# Side-chain swaps in an antibody Fv against a bacterial thioesterase domain-containing protein

The starting design was an antibody Fv modelled against several loops and an adjoining helix of a bacterial thioesterase domain-containing protein. All structures and binding changes here were computed, not measured.

Target: MISHDHLVKIYYKDVDQMGIVYYSRYLEYFEASRTELLASIGLGVTDIEKNGIILPVISSHCEYSRGAKFEQKITVRSKISSIPRSRLHIDYYVFLNNEREILVSGYTEHAFINDKGVAVRAPKMILDCFRQEGLVAIGK

Starting Fv, numbered sequentially along each chain: VH: QVQLVQSGAEVKKPGASVKVSCKASGYTFTDYIINWVRQAPGQGLEWMGDIDDDPLDTQYDKKFQGRVTMTRDTSISTAYMELSRLRSDDTAVYYCARSNDYTDYEDESIVWGQGTTVTVSS VL: DIQMTQSPSFLSASVGDRVTITCRASQGIGSYLAWYQQKPEKAPKRLIYAASNLQSGVPSRFSGSGSGTEFTLTISSLQPEDFATYYCQQNYQVTDTFGQGTKLEIK

Here is the predicted structure of the unmutated complex.
């Protein structure tokens, strides 16, 4: 598996009137974390798009166990456990500071779409990046 | 030794269903994709669909959408293809074939089953 | 969906001839094309993958070329064992497609 930890400090712009992070903000934190993860293995958004591929989110899921508060620091971990075929699955885990308790967990599913709107299998250049990181197909 | 062994020949009437099995041995079943390809007498190859562990990655050709169901039982390393509401033009040899995500880019051998003849006649 | 059209559908040739079979895709597929050989009552055998890469164990007289929408399989000097039906296959789209086939017979 490969993973990336994106650090976020919670500011007023992130919270609701009660001082906890508004639930939809976590999707924005997920996006930042996965963008950094993919970039770290040579799959920055620009690199993928230059090859005529976009990765739209086709589904997302969040489970909210505990709220994060103003001025707290959270870790947003993104994780890819297997080589994609037609879909890229990314798991997310949110931790307060260095605590082991998960505040929020979730996932996103992404399609590979070409410049004509056709759903394609994961392109070779993308598979090669994951293979170089030691990812393999997993059983479900 | 990697091997795919398919169930025996079937004779069916129009409107019936057929379920062909493909038993795998000699490799880790869940690491690979099973494709289903058919060939009518004197005709070309026709890709029907494929299945792996992830139901989101199961794909059917639109010609068969709504009539075909591909399933697998990992406990016995067996894939299944079921075709319903059979017509006489479904008479064909049905093959299973093993591939993976890299087969298209690499010198990975594709392993084929021996084929299953399905005859649909009134 | 991406359609694959082969030409010719039927070809008669002599041992030693150079044979060329063409495959056209209805839209660009990069190099995501394979060539298969099938003999009567046998499962197909892949000869070429990724448009131009020769499968191990396939004789060097077979070669593939092309990208985008136009692809070619060439047999440089036809041998008796090469009389078979040949298929192209796109594997760019999540749903694969075969060409209709080219039957190669002894003249």
């Amino acid at each position: 598996m490969i993973s990336h930890d994106h650090l976020v400090k919670i500011y007023y712009k992130d919270v609701d009137q009660m001082g906890i992070v508004y639930y939809s903000r976590y999707l924005e934190y997920f996006e930042a974390s996965r963008t950094e993860l993919l970039a770290s293995i040579g799959l920055g958004v620009t690199d993928i798009e230059k090859n005529g591929i976009i990765l739209p989110v086709i589904s997302s899921h969040c489970e909210y166990s505990r709220g994060a508060k103003f001025e707290q620091k959270i870790t947003v971990r993104s994780k890819i456990s297997s080589i994609p075929r037609s879909r890229l699955h990314i798991d997310y885990y949110v931790f307060l500071n260095n605590e082991r308790e998960i505040l929020v967990s979730g996932y996103t599913e992404h399609a590979f779409i070409n410049d004509k709107g056709v759903a394609v299998r994961a392109p070779k250049m993308i598979l090669d990046c994951f293979r170089q990181e030691g990812l393999v197909a997993i059983g479900k | 030794q990697v091997q795919l062994v398919q169930s025996g020949a079937e004779v069916k009437k129009p409107g019936a269903s057929v379920k062909v099995s493909c038993k795998a041995s000699g490799y880790t079943f869940t690491d690979y994709i099973i494709n289903w390809v058919r060939q009518a007498p004197g005709q070309g190859l026709e890709w029907m669909g494929d299945i792996d562990d992830d139901p989101l990655d199961t794909q059917y050709d639109k010609k068969f959408q709504g009539r075909v169901t591909m399933t697998r039982d990992t406990s016995i390393s067996t894939a299944y293809m079921e075709l319903s509401r059979l017509r006489s033009d479904d008479t064909a040899v049905y093959y299973c074939a093993r591939s993976n995500d890299y087969t298209d880019y690499e010198d990975e051998s594709i392993v084929w089953g021996q084929g299953t003849t399905v005859t649909v006649s009134s | 969906d991406i359609q694959m059209t082969q030409s010719p559908s039927f070809l008669s040739a002599s041992v030693g001839d150079r044979v060329t079979i063409t495959c056209r895709a209805s839209q660009g597929i990069g190099s995501y094309l394979a060539w298969y050989q099938q003999k009567p009552e046998k499962a197909p055998k892949r000869l070429i993958y990724a448009a131009s890469n020769l499968q191990s164990g396939v004789p060097s007289r077979f070669s593939g070329s092309g990208s985008g929408t136009e692809f070619t399989l060439t047999i440089s000097s036809l041998q008796p064992e090469d009389f078979a039906t040949y298929y192209c296959q796109q594997n760019y789209q999540v749903t694969d497609t075969f060409g209709q086939g080219t039957k190669l017979e002894i003249k």

Acidic side chains gathered around target R85 and R121. Heavy-chain D50 formed salt bridges with both, heavy-chain D52 with the former and light-chain D96 with the latter. CDR-L3 lay along target V118 to R121, while CDR-H3 reached target I83 and the helix carrying K124, L127 and R131.

## The light-chain loops and heavy-chain contacts

Round 1: taken on its own, light-chain Y32→H appeared to strongly disfavor predicted binding. The tyrosine had hydrogen-bonded to the backbone of target K124. Histidine may be too short to do so, though the variant could not be placed reliably.

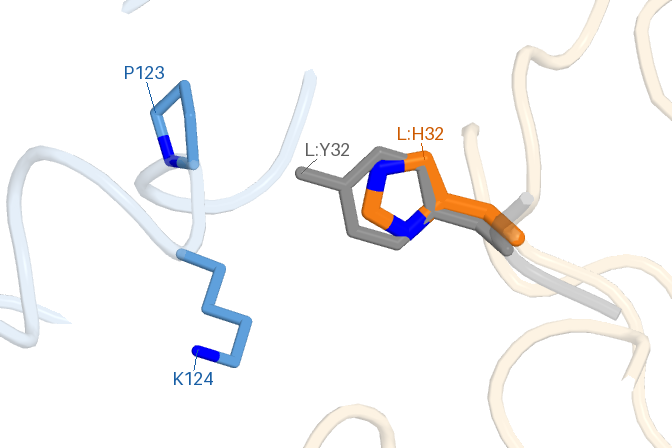
Light-chain Y32→H overlaid on the parent pose, with the old side chain gray, the new one orange and target P123 and K124 blue. Dashes in these pictures mark polar contacts in a single prediction; the text goes by what most predictions agree on, which may be fewer bonds.

Round 2: think of heavy-chain D53→I + light-chain Q27→H as roughly neutral for predicted binding. The aspartate had rested against target G139 and K140, bonding to the latter's backbone, and the glutamine had grazed target N114, K116 and V118. Neither replacement kept a lasting contact, suggesting that these interactions mattered little here. The parent sequence stayed, as it did after every tie or loss.

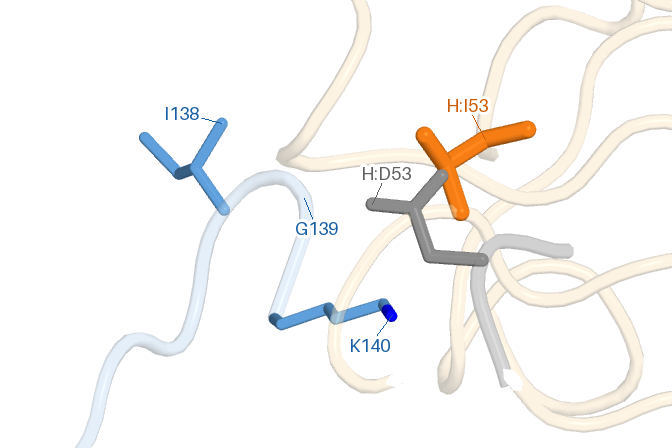
Heavy-chain D53→I beside target I138, G139 and K140.

Round 3: the binder bearing heavy-chain Y105→Q + light-chain V94→F was predicted to underperform the parent sequence badly. The tyrosine had bonded to the backbone of target A122 and leaned on K124 and L127. The valine had nestled among target S86, A119, V120 and R121. Lost aromatic packing or crowding by phenylalanine could be responsible, but the swaps came together and gave no trustworthy pose.

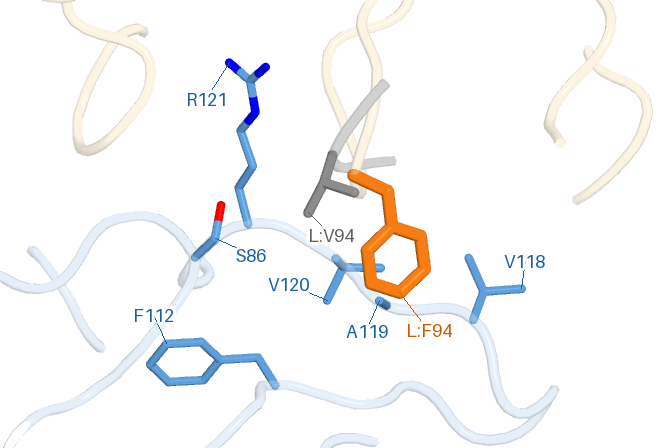
Light-chain V94→F overlaid on the parent pose, near target S86, F112 and V118 to R121.

Round 4: introducing light-chain Y92→L decreased predicted affinity. The tyrosine had hydrogen-bonded to target N114 and packed against V120. Leucine is hydrophobic but lacks the hydroxyl and flat ring, a plausible cost that the uncertain pose could not confirm.

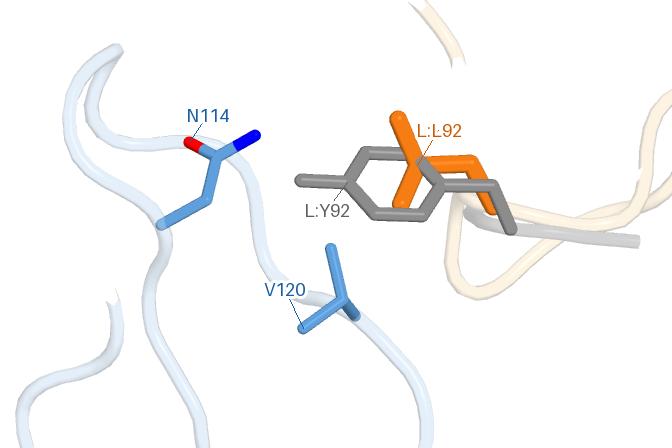
Light-chain Y92→L overlaid on the parent pose, near target N114 and V120.

## CDR-H3 and CDR-L3

Round 5: predicted binding after heavy-chain D101→Y was better than that of the parent sequence. The aspartate had only brushed target I83, R85 and L127. Tyrosine packed against target R85, and light-chain Q93 gained a backbone hydrogen bond to target R121. An aromatic ring offers a broad face to arginine's long side chain, which probably helped. This swap was carried forward.

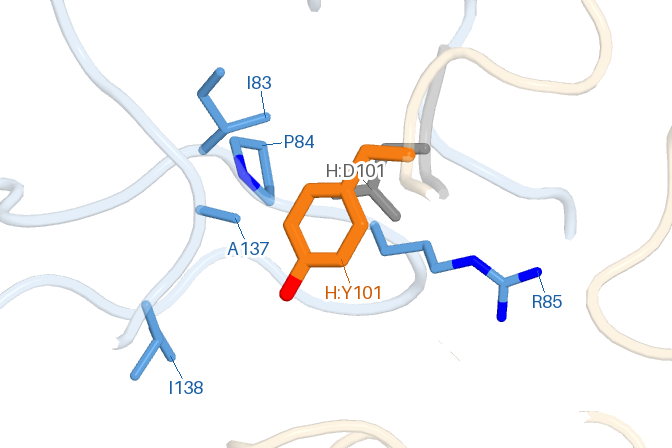
Heavy-chain D101→Y with target I83, P84, R85, A137 and I138.

Round 6: relative to the parent sequence, light-chain Y92→D made a far poorer predicted binder. The position kept its backbone pairing with target R121 but lost target N114 and V120, and the new bond from light-chain Q93 disappeared. A short carboxylate apparently could neither reach the asparagine nor cover the valine.

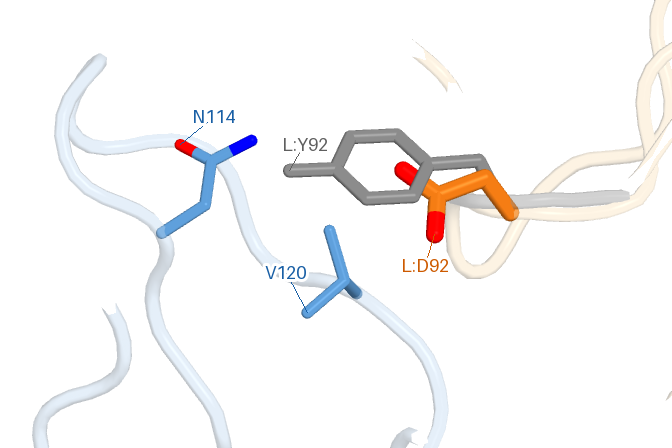
Light-chain Y92→D beside target N114 and V120.

Round 7: taken as a pair, light-chain Y92→K + light-chain T95→Q appeared to strongly disfavor modelled binding. The threonine had made no stable contact, and the variant had no dependable pose. Losing the tyrosine's hold on target N114 and V120 was the likelier cause, although the glutamine may have contributed.

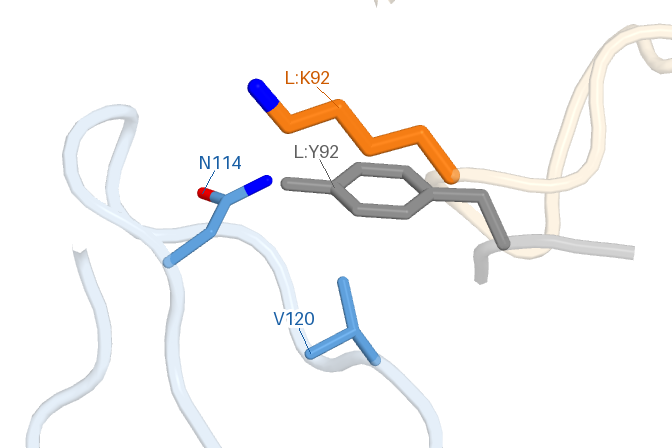
Light-chain Y92→K with target N114 and V120.

Round 8: think of heavy-chain D53→Y + light-chain Y92→D as a large downgrade to predicted binding. Heavy-chain D53 had by now only skimmed target G139. The variant's placement was uncertain, but the light-chain swap had already been very costly alone, and the added tyrosine did not rescue it.

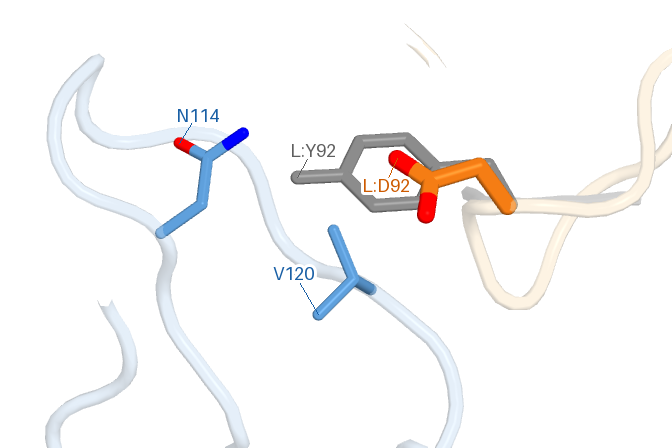
Light-chain Y92→D overlaid on the parent pose, beside target N114 and V120.

Round 9: the binder bearing light-chain N91→D + light-chain V94→T performed about like the parent sequence in the predictions. The asparagine's glancing contact with target R121 became a backbone hydrogen bond from aspartate. Threonine, branched like valine, kept the backbone pairing with target A119 and the packing on A119 and V120, but lost S86. Heavy-chain D57 also lost its bond to the backbone of target R87. Gains and losses may have cancelled.

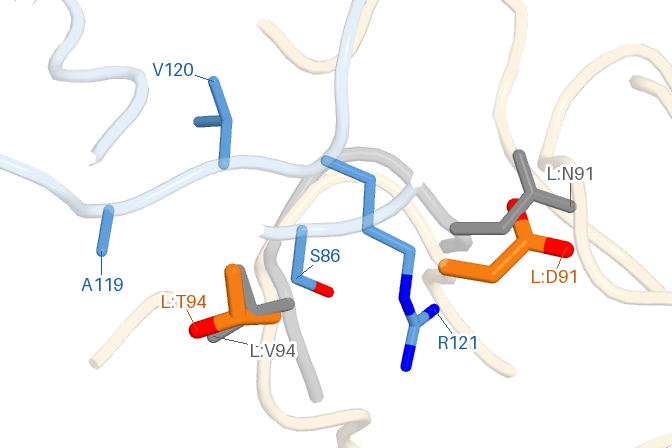
Light-chain N91→D + light-chain V94→T with target S86, A119, V120 and R121.

## The loops around target R85 and R121

Round 10: introducing heavy-chain I33→L + heavy-chain D50→R left predicted affinity essentially unchanged. Leucine made less contact with target R85 than isoleucine had. Arginine gave up the salt bridges to target R85 and R121 and put a positive charge near the latter. Heavy-chain D52 and D57 picked up salt bridges to target R85, which may have cushioned the charge reversal.

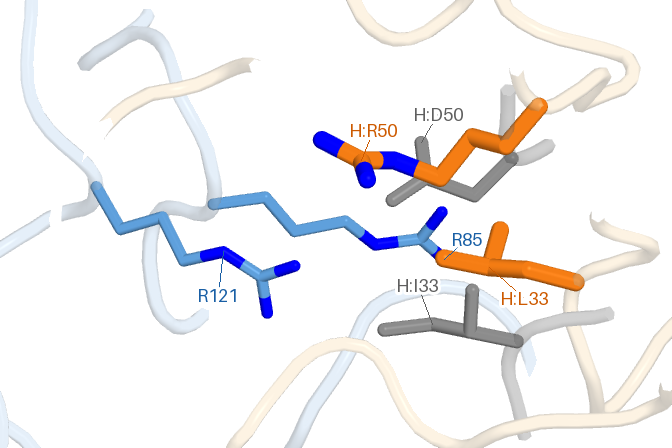
Heavy-chain I33→L + heavy-chain D50→R beside target R85 and R121.

Round 11: computed binding after heavy-chain E106→S was on par with that of the parent sequence. The glutamate had paired with target R131 in the starting design but no longer held any steady contact, and serine made none either. There was presumably little to lose.

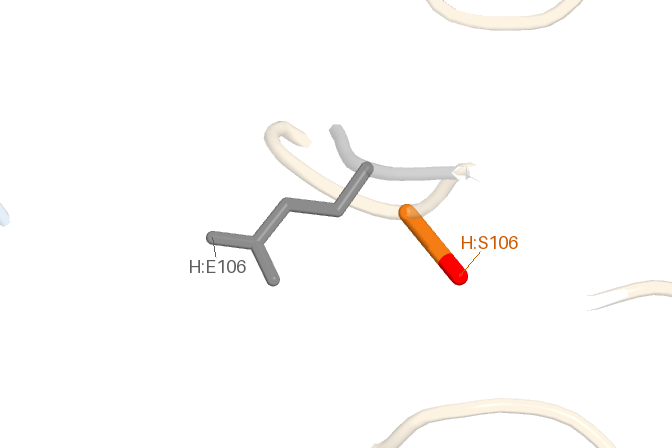
Heavy-chain E106→S, with the parent overlaid on the new pose and no target residue close enough to draw.

Round 12: relative to the parent sequence, heavy-chain D31→F + heavy-chain Y102→R made a poorer predicted binder. Phenylalanine packed on target I138, where aspartate had grazed G139 and K140. Arginine abandoned the tyrosine's contacts with target I83 and L127 and bonded to the backbone of target R121 and A122. Those polar bonds may not have repaid the lost hydrophobic packing, though neither swap was tested alone.

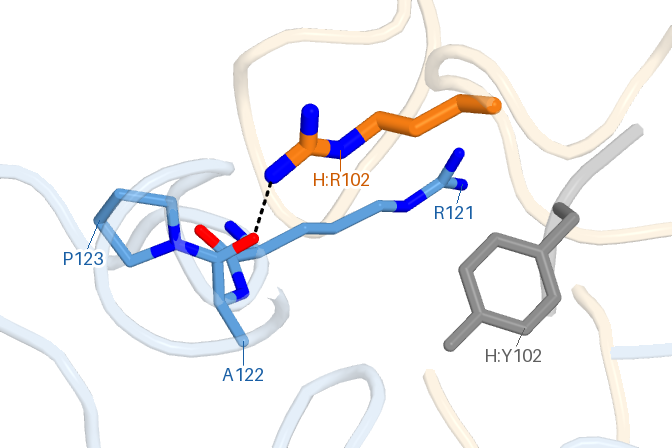
Heavy-chain Y102→R near target R121, A122 and P123, with the parent overlaid on the new pose.

Round 13: taken together, light-chain N91→D + light-chain V94→P appeared to strongly disfavor predicted binding. No reliable pose emerged. The same aspartate had been tolerated in round 9, which pointed toward proline. It has no backbone NH and restricts the loop's shape, so it could have disrupted the valine's backbone pairing with target A119.

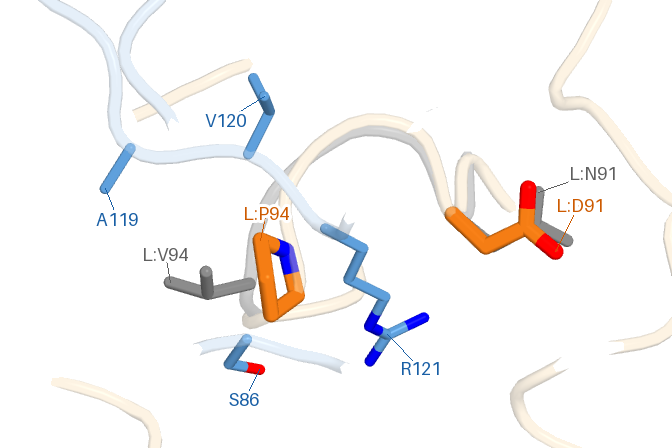
Light-chain N91→D + light-chain V94→P overlaid on the parent pose, near target S86 and A119 to R121.

Round 14: think of heavy-chain D52→G as an upgrade to predicted binding. The aspartate had been only marginally in touch with target R85, and glycine made no lasting contact. Meanwhile, heavy-chain D57 traded its bond to the backbone of target R87 for a salt bridge with R85. Glycine may have relaxed the loop or thinned its crowded negative charge. The same trade had occurred in rounds 10 and 12 without a gain, so it was at most a partial explanation. The swap was kept.

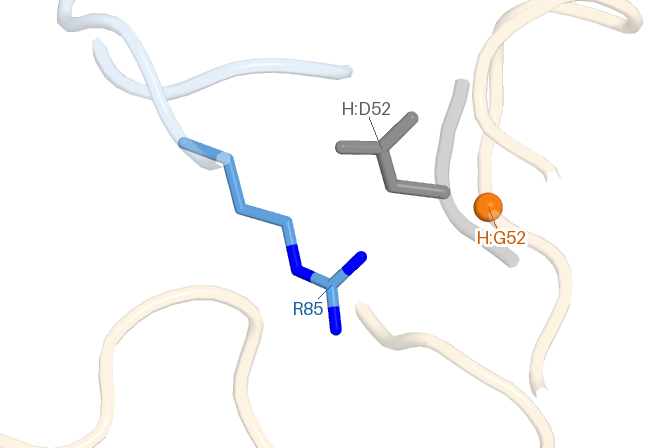
Heavy-chain D52→G beside target R85.

Round 15: the binder bearing heavy-chain I33→Q + light-chain S31→D was predicted to outperform the parent sequence. Glutamine replaced packing on target R85 with a hydrogen bond, a natural role for an amide oxygen facing arginine. Heavy-chain T30 gained a bond to the backbone of target G139, and heavy-chain D57 a backbone bond to target R85, while light-chain V94 let go of target R121. Light-chain position 31 had no steady contact before or after, but a longer-range charge effect was possible, so the credit belonged to the pair. Both swaps were carried forward.

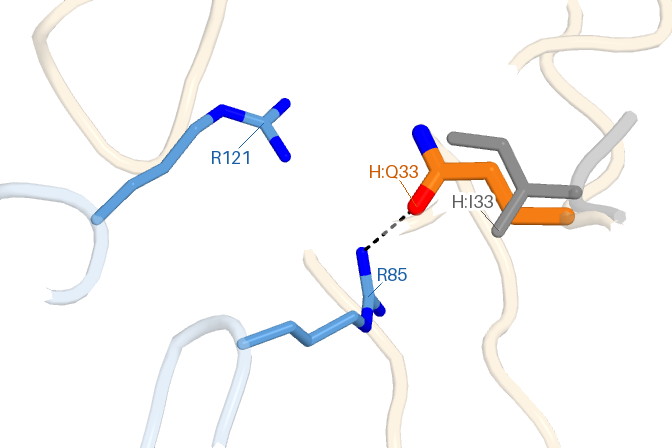
Heavy-chain I33→Q with target R85 and R121.

## The contacts near target S86 and I83

Round 16: introducing light-chain V94→T sharply decreased predicted affinity. Threonine held on to target A119 and V120 but lost S86. Elsewhere, heavy-chain D53 came off target I138, and heavy-chain D104 off target L127. A hydroxyl may suit this spot less well than a methyl, yet threonine had also lost target S86 in round 9 without an overall penalty. Its cost apparently depended on the surrounding sequence, in a way the contacts did not fully explain.

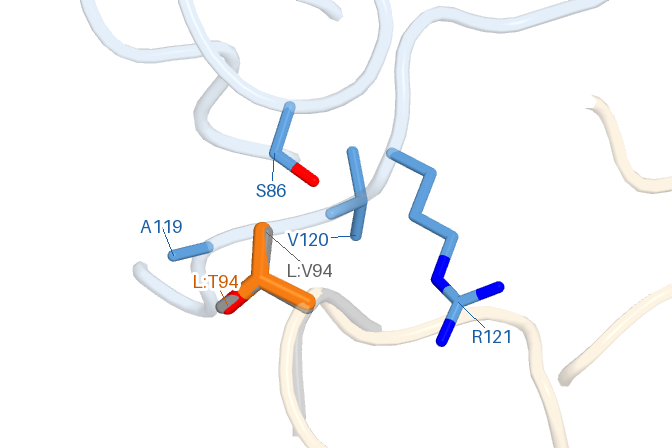
Light-chain V94→T among target S86, A119, V120 and R121.

Round 17: predicted binding after heavy-chain D50→E + heavy-chain Y102→L was worse than that of the parent sequence. Glutamate preserved the salt bridges to target R85 and R121. The tyrosine had been lodged among target I83, P84, R85, L127, A137 and I138, bonding to the backbones of I83 and I138, whereas leucine touched only target R131. The pose shifted, and heavy-chain T30, Q33 and D57 lost their hydrogen bonds. Removing the tyrosine seemed the likelier cause, although the longer acid could also have moved things.

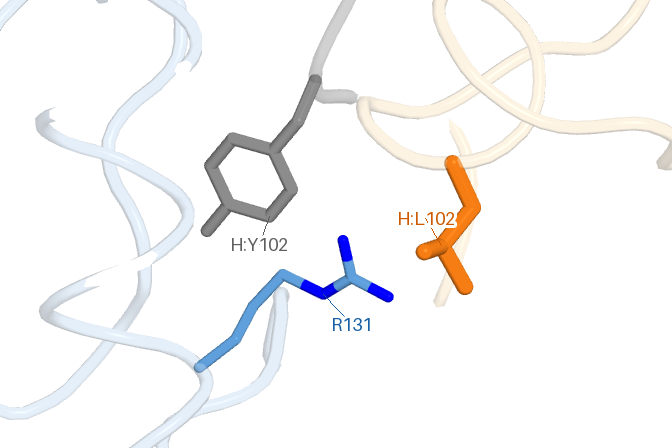
Heavy-chain Y102→L near target R131, with the parent overlaid on the new pose.

## The whole interface

The best design came from round 15 and carried heavy-chain I33→Q + D52→G + D101→Y, together with light-chain S31→D. Its predicted binding was far better than the starting design's, and its interface was modelled with confidence.

Final Fv: VH: QVQLVQSGAEVKKPGASVKVSCKASGYTFTDYQINWVRQAPGQGLEWMGDIGDDPLDTQYDKKFQGRVTMTRDTSISTAYMELSRLRSDDTAVYYCARSNYYTDYEDESIVWGQGTTVTVSS VL: DIQMTQSPSFLSASVGDRVTITCRASQGIGDYLAWYQQKPEKAPKRLIYAASNLQSGVPSRFSGSGSGTEFTLTISSLQPEDFATYYCQQNYQVTDTFGQGTKLEIK

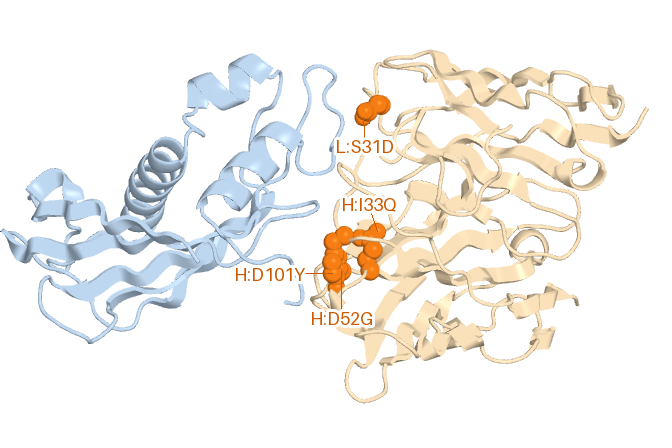
The final complex, with the target pale blue, the binder pale orange and side chains that differ from the start as orange spheres.

Around target R85 and R121, the predictions favored a mix of charge, hydrogen bonding and aromatic packing. Heavy-chain D50 and D57 and light-chain D96 supplied salt bridges, heavy-chain Q33 an amide and heavy-chain Y101 a ring. More acid was not automatically better, since tyrosine at heavy-chain 101 and glycine at heavy-chain 52 each beat a loosely engaged aspartate. On the helix, heavy-chain D104 paired with target K124 and R131.

The predictions also favored tyrosine at light-chain 92 to span target N114 and V120, tyrosine over histidine at light-chain 32, and a compact valine at light-chain 94, with its backbone free to pair with target A119. Tyrosine at heavy-chain 102 suited the hydrophobic patch around target I83, L127 and I138, though that evidence came from paired swaps. The changes to avoid were aliphatic or charged replacements for light-chain Y92 and probably heavy-chain Y102. At light-chain 94, proline and possibly bulky rings looked unfavorable, and even threonine was a risk.